# Nanobody variants against Aquifex aeolicus ThiD

Target, hydroxymethylpyrimidine/phosphomethylpyrimidine kinase (ThiD): MIALSIAGFDNSGGAGTLADIRTFKHFGIYGVAVITALAVQNTQKVYEVFPIPPDVVKEELKAIFEDFPIKGVKIGMLANKEIAEVVYETLKSKKTNFIVLDPVFRSKSGRELLSEEGVEFLKSEFIKIVDLITPNVPEAEILCGEEIKSLEDVKNCAQKIYSLGAKSVLIKGGHLKGNYAIDILYDGKSFYEFKAPKIAGKTPRGTGCVYSSAILANYLRHKDLIKAIKTAKDFITEAIKNSKKLGKGYEIMDF

Starting nanobody: EVQLVESGGRLVRTGGSLRLSCAASGSKFSEYAMGWFRQAPGKEREVVALIYRSGGETMHADFVKGRFTISRDNAKNTVYLQMNSLKPEDTAVYYCAADSEGQPFQYWGQGTQVTVSS

Modelled complex:
């Protein structure tokens, strides 16, 4: 069973392709990668992000797909529209892949990680090949074009994102309730909740990357999206709880 | 990137009222879901109330239901906790927290002490 990560390279190891591959390995999935950008960063700050030339991304994709029987794809940071187009054109003909998109638009520091044109391309074209999109609340608002002020708004936004073409939509943190972190899935028919205890006092890097990669890995293992999300939610909750301050800044999930 | 500073904690008598404020500095306050948490000596930090980034629906823990109200003013980069009918068991350090990632709250203030006397 082989999964592909298409994401940026976080040289601190907390997020990006390194986190994705580590997550795949944890669940017994052999991971391969196509790098979209090189980040110069550590646990304290992001100094610079260098997009990979789109032609090189295309060659990376070609080399991987001609050699490996890819069963699933996790997509993270795309950097710009040109890279998003290359990825889209390669993947749209691959009808056997399960595609998870973590729609990374901005960094924690507010750095733009996908241009406005890239976001519009994602919403109008790219989303149509996506089997599961995993936005947080701010990302979901960008995708559906509306503010979220209630659980009802979360559900309406999930349905709008679905109508753009994604086969299922998981809005992370969509239900504010008690001591729980609750995510809302819309699969085109029904809404599902996935809850786990909130972990106070831990802010590890890469939670979105690890969560989306864990969902893909468990979907490939079980072929059951509900079970995959539940398993991944429990896993990310424990990984956050056990995260360590290995550098001088944010914690890293060490698994 | 956001810095949070709580204020308004003090000594209050049982049955009294108190309003806590949390001032945010830095950009993007309106992009964060906000919460109030508390921690009594020797106990784990627990959620008191949560509010969406744009306002709207709020969540309050059962133990403060009907007594405490979270609100926010995005124009002033401030979140509030109105505390009414205070009890000695409300004695704690109260923390403001911010979250934009759909995972546990990432940014925390230093806390403000609330003490409720008999």
């Amino acid at each position: 069973m082989i999964a592909l990560s298409i994401a940026g390279f976080d040289n601190s190891g907390g997020a990006g392709t390194l986190a994705d591959i580590r997550t795949f390995k944890h669940f017994g999935i052999y991971g391969v990668a196509v790098i979209t950008a090189l980040a110069v960063q550590n646990t304290q700050k992001v100094y610079e992000v260098f997009p990979i030339p789109p032609d090189v991304v295309k060659e990376e994709l070609k080399a991987i797909f001609e050699d490996f029987p890819i069963k699933g794809v996790k997509i993270g940071m795309l950097a710009n529209k040109e890279i998003a187009e290359v990825v889209y054109e390669t993947l749209k003909s691959k009808k056997t892949n399960f595609i998870v998109l973590d729609p990374v638009f901005r960094s924690k520091s507010g750095r733009e990680l996908l241009s406005e044109e890239g976001v519009e391309f994602l919403k109008s074209e790219f989303i149509k090949i996506v089997d599961l999109i995993t936005p947080n609340v701010p990302e979901a608002e960008i995708l559906c074009g509306e503010e979220i002020k209630s659980l009802e708004d979360v559900k309406n936004c999930a349905q709008k994102i679905y109508s753009l073409g994604a086969k299922s939509v998981l809005i992370k943190g969509g239900h504010l309730k008690g001591n729980y972190a609750i995510d809302i899935l819309y699969d085109g028919k029904s809404f599902y909740e996935f809850k786990a205890p909130k972990i106070a006092g831990k802010t590890p890097r890469g939670t979105g990357c690890v969560y989306s990669s864990a969902i893909l890995a468990n979907y490939l293992r079980h072929k059951d999206l509900i079970k995959a999300i539940k398993t991944a939610k429990d896993f990310i909750t424990e990984a956050i709880k056990n995260s360590k301050k290995l550098g001088k800044g944010y914690e890293i999930m060490d698994f | 990137e956001v810095q949070l500073v709580e204020s308004g904690g003090r000594l209050v008598r049982t049955g009294g009222s108190l309003r806590l404020s949390c001032a945010a500095s830095g950009s993007k306050f309106s992009e964060y879901a906000m919460g109030w948490f508390r921690q009594a000596p020797g106990k784990e930090r627990e959620v008191v109330a949560l509010i969406y980034r744009s306002g709207g629906e709020t969540m309050h823990a059962d133990f403060v239901k009907g007594r405490f109200t979270i609100s926010r003013d995005n124009a002033k980069n401030t979140v509030y906790l109105q505390m009414n009918s205070l009890k000695p068991e409300d004695t704690a350090v109260y923390y403001c927290a911010a979250d934009s990632e759909g995972q546990p709250f990432q940014y925390w203030g230093q806390g403000t002490q609330v003490t409720v006397s008999s």

The site on ThiD is built largely from loops, including R106–G110, E147–S150, G173–N179 and K198–P204, with neighbouring helices and strands. It mixes lysines and glycines with hydrophobic residues such as L176, I199 and I240.

All structures and outcomes here are computed predictions, and none is measured. Numbering is sequential along each chain and follows no antibody scheme. Each step mutates the incumbent, meaning the best design so far, and is compared with it.

1. The mutation is E to M at position 57, in the binder's CDR2. The starting design has no reliable placement on the target, so E57 has no assignable partners. This change is predicted to weaken binding, and the start remains the incumbent. Methionine replaces a negative charge with a flexible nonpolar chain, but the variant cannot be placed either, so no contacts explain the result.

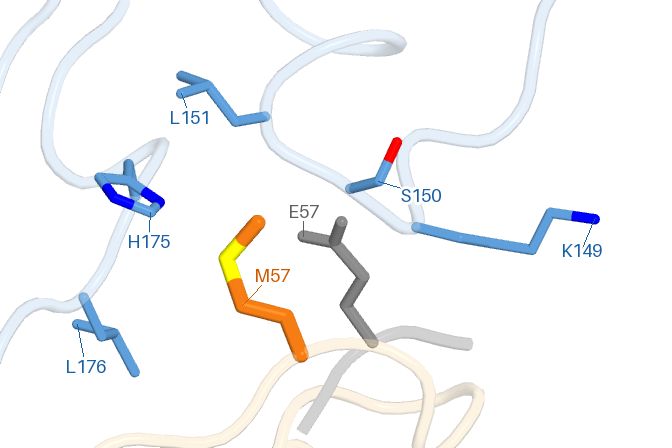
E to M at position 57, with the old side chain gray, the new one orange, and target K149, S150, L151, H175 and L176 blue. Throughout, dashed lines are the polar contacts of just the one model drawn; the text counts only contacts that most of the models share.

2. Two CDR2 mutations come together: I to Y at position 51 and R to N at position 53. The partners of both old residues are unknown. Our model suggests that the pair hinders recognition of the target, and it is dropped. The pose stays uncertain, leaving no way to tell whether the added ring or the lost positive charge is responsible.

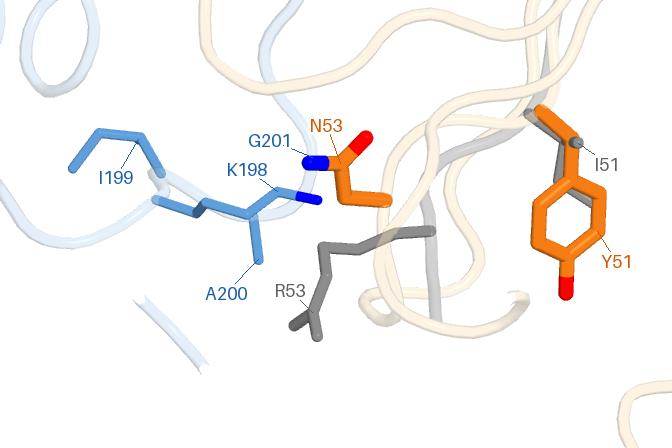
I to Y at position 51 and R to N at position 53, with target K198–G201 and the old binder laid onto the new pose.

3. This step combines K to R at position 28 in CDR1 with S to Y at position 100 in CDR3. Again, the old residues have no dependable contacts. Predicted binding improves relative to the incumbent, and both mutations carry forward. A defined pose appears, in which R28 hydrogen-bonds to the backbone of target S107 and K108 and lies along K108–G110. Binder Y100 rests against target N136 and P138, and its backbone hydrogen-bonds to N136. Arginine's broad guanidinium group may engage a loop backbone better than lysine's single amine, though this step cannot divide the credit.

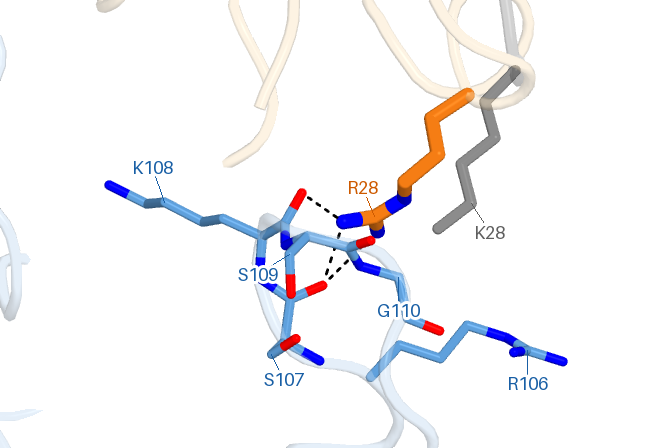
K to R at position 28, with the target loop R106–G110.

4. The mutations are R to K at position 28 and Y to D at position 100. The arginine holds the target's S107–G110 stretch, and the tyrosine meets target N136 and P138. Together they are predicted to weaken binding greatly, so the step 3 design stays. The variant has no trustworthy pose. Removing both the guanidinium and the ring plausibly loosens CDR1 and CDR3 at once.

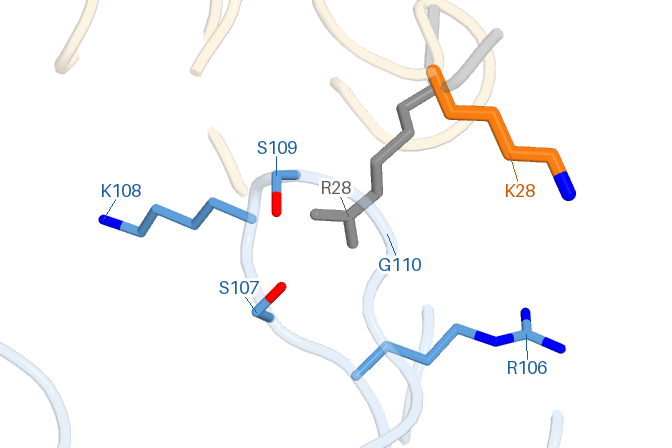
R to K at position 28, with target R106–G110.

5. Next come M to F at position 59 in CDR2 and G to F at position 102 in CDR3. M59 sits against target K177 and G178, while G102 only grazes target K172, G173, A181, D183 and K233. Our model suggests that these mutations impair recognition, and neither is kept. F59 meets target G178 and N179, and F102 meets target L176, A181 and I199. The pose shifts: among other changes, binder E1 trades a salt bridge with target R205 for a backbone hydrogen bond with target S109. The rings may fit only by displacing the binder.

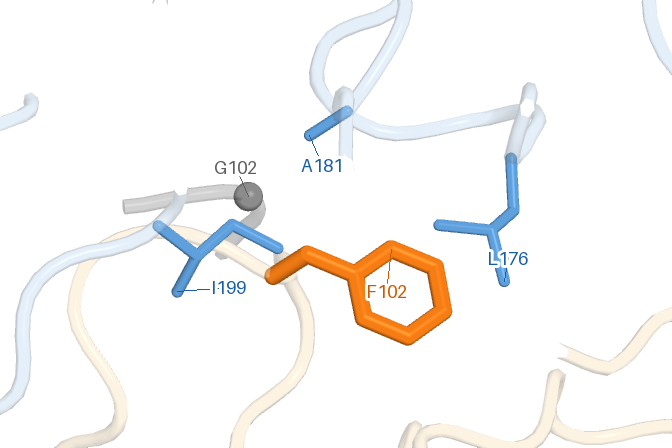
G to F at position 102, with target L176, A181 and I199 and the old binder laid onto the new pose.

6. Here G to W at position 56 accompanies M to F at position 59, both in CDR2. G56 brushes target K149, and M59 contacts target K177 and G178. Computed binding is much weaker than the incumbent's, and the pair is discarded. No reliable pose remains. Tryptophan may be too large for the glycine's place, but F59 also appears in the previous setback and cannot be cleared.

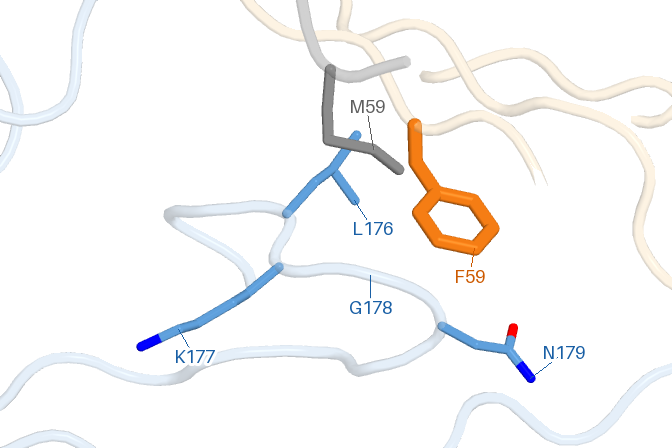
M to F at position 59, with target L176–N179.

7. This step pairs R to K at position 28 with Q to K at position 103 in CDR3. R28 bonds to the backbone of target S107 and K108, while Q103 lightly touches target K172, A181, D183, T207, Y211, K233, I236 and I240. The two lysines are predicted to weaken binding sharply, and the incumbent stands. New contacts cannot be assigned. Losing the arginine's hydrogen bonds could matter, as could bringing a positive charge near target K172 and K233.

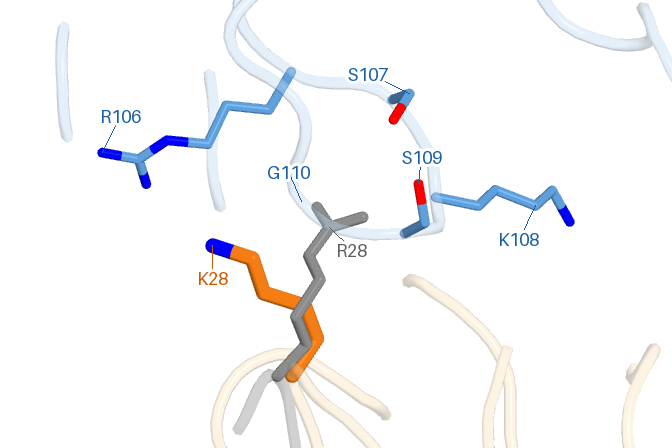
R to K at position 28, alongside target R106–G110.

8. Now R to K at position 28 comes with Y to L at position 100. The old residues contact the target's S107–G110 stretch and its N136 and P138, respectively. Our model suggests that the combination severely hinders recognition, so it is set aside. The pose again becomes uncertain. Every return to K28 has fared badly with a different companion mutation, which implicates the loss of arginine without isolating it.

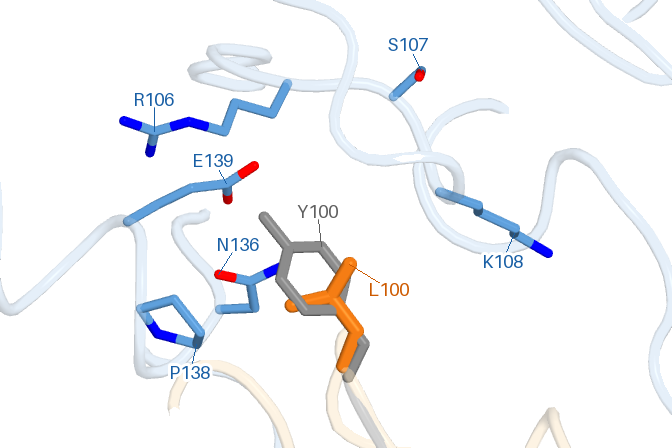
Y to L at position 100, with target R106–K108, N136, P138 and E139.

9. The mutations are E to D at position 31 in CDR1 and M to W at position 59. E31 just reaches target P138, and M59 lies on target K177 and G178. Predicted binding improves, making this the new incumbent. D31 and W59 keep their predecessors' partners. Binder A33 gains contact with target L176, while R28 leaves target G110 and binder V47 loses a backbone hydrogen bond to target N179. The flat indole may cover the loop around G178 better than methionine, although the shorter acid could also contribute.

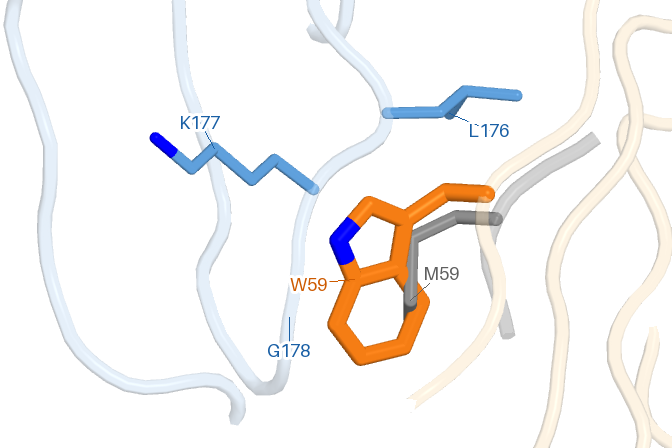
M to W at position 59, with target L176, K177 and G178.

10. This step makes D to E at position 31 and Q to K at position 103. D31 skims target P138, and Q103 sits loosely among target residues including D183, T207, Y211 and K233. The pair is expected to weaken binding greatly, and the step 9 design stays. The binder can no longer be placed reliably. Since E31 allowed a defined pose in step 3, suspicion falls more on K103, whose charge may be poorly accommodated near target K233.

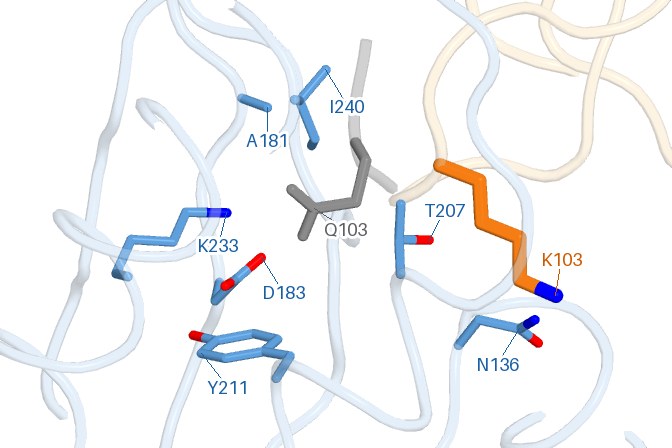
Q to K at position 103, with target residues including D183, T207, Y211, K233 and I240.

11. Here D to E at position 31 joins S to D at position 54 in CDR2. D31 has slight contact with target P138, and S54 rests on target K149. Our model suggests that these mutations strongly hinder recognition, and both are dropped. There is no dependable pose to inspect. An acid beside a lysine looks attractive, but target E141 and E147 lie in the same region and might repel it. The effect of E31 cannot be separated.

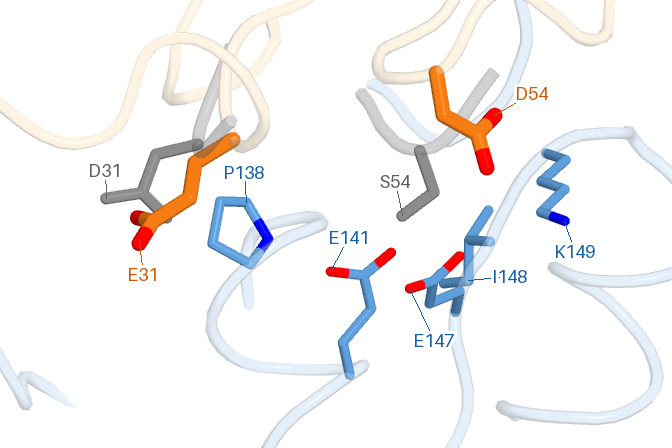
D to E at position 31 and S to D at position 54, with target P138, E141 and E147–K149.

12. The single mutation is F to N at position 105 in CDR3, where the phenylalanine leans on target K198. Predicted binding is much improved relative to the incumbent, and N105 carries forward. The asparagine hydrogen-bonds to the backbone of target K202 and contacts target I240. Elsewhere, R28 gains a hydrogen bond to the target's S107 backbone and contact with G110, D31 settles against target P138, and Y100 leaves target N136 and P138. A compact amide probably suits this spot because it can satisfy backbone groups that a phenyl ring cannot.

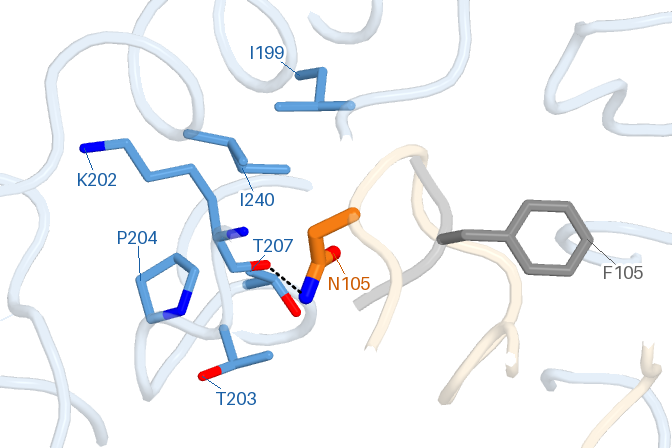
F to N at position 105, with target I199, K202–P204, T207 and I240 and the old binder laid onto the new pose.

13. The mutation is Y to T at position 100, whose ring now lies against target K108. It is predicted to leave binding about as it is, so the incumbent keeps Y100. T100 makes only glancing contact with target T203, while binder R28 gains contact with target K108 and S109, and binder E101 with K108. These neighbours may compensate, making the ring dispensable in this background.

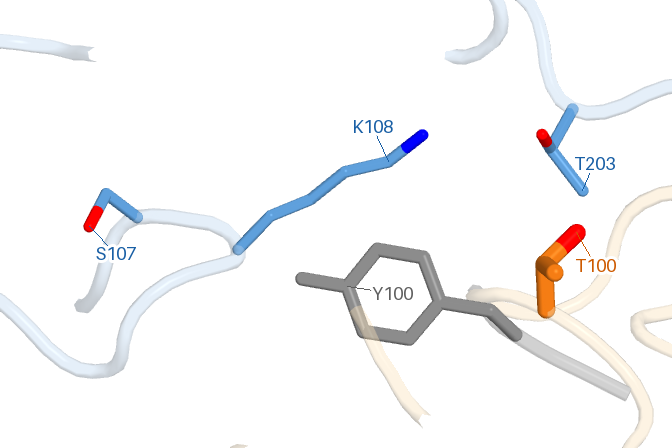
Y to T at position 100, with target S107, K108 and T203.

14. This step makes G to D at position 102, where glycine lightly touches target K172, G173, A181, D183 and K233. Our model suggests that the mutation hinders recognition, and G102 stays. D102 contacts target N136, V137, K172 and G173 and hydrogen-bonds to the V137 backbone. R28 and Y100 also gain contacts, but binder P104 comes away from target I240. As with phenylalanine in step 5, adding a side chain may disturb the seating of CDR3 more than its contacts repay.

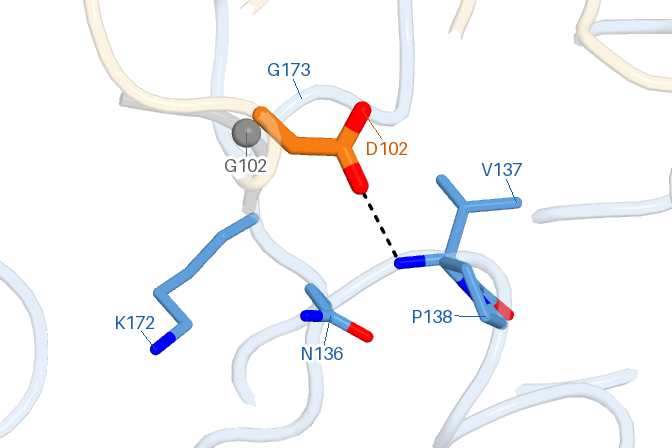
G to D at position 102, with target N136–P138, K172 and G173.

The best design overall comes from step 12: EVQLVESGGRLVRTGGSLRLSCAASGSRFSDYAMGWFRQAPGKEREVVALIYRSGGETWHADFVKGRFTISRDNAKNTVYLQMNSLKPEDTAVYYCAADYEGQPNQYWGQGTQVTVSS

It differs from the start by R28, D31, W59, Y100 and N105. Its predicted binding is far better, and its interface is modelled with confidence.

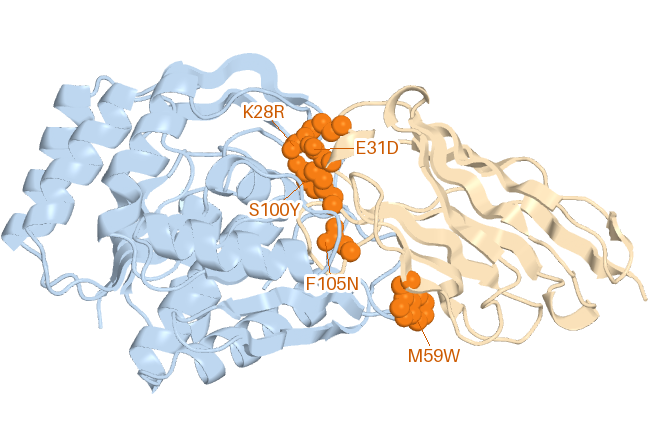
The final complex, with the target pale blue, the binder pale orange and the side chains that differ from the start as orange spheres.

Against this target, the predictions favor side chains that hydrogen-bond to loop backbone. The clearest case is a small amide at binder position 105, reaching target K202. Arginine at position 28 appears to serve similarly at target S107, despite the like charge of nearby target R106. Binder P104 and Q106 add backbone hydrogen bonds along the target's I199–G201 stretch, and binder D99 forms a salt bridge with target K198.

In CDR2, the favored design lays tryptophan 59 over target K177 and G178, a gain seen only together with aspartate 31 in CDR1. Binder Y52 and E57 bond to the backbone around target L151, and binder R53 pairs with target E141.

The predictions also favor keeping glycine at binder positions 56 and 102, serine at 54 and a neutral amide at 103, while position 100 accepts tyrosine or threonine once N105 is present. They argue against methionine at 57, aspartate at 102 and phenylalanine at 105. On the weaker evidence of paired mutations, they also argue against lysine at 28 or 103, an acid at 54, phenylalanine at 59, and large rings at 56 or 102.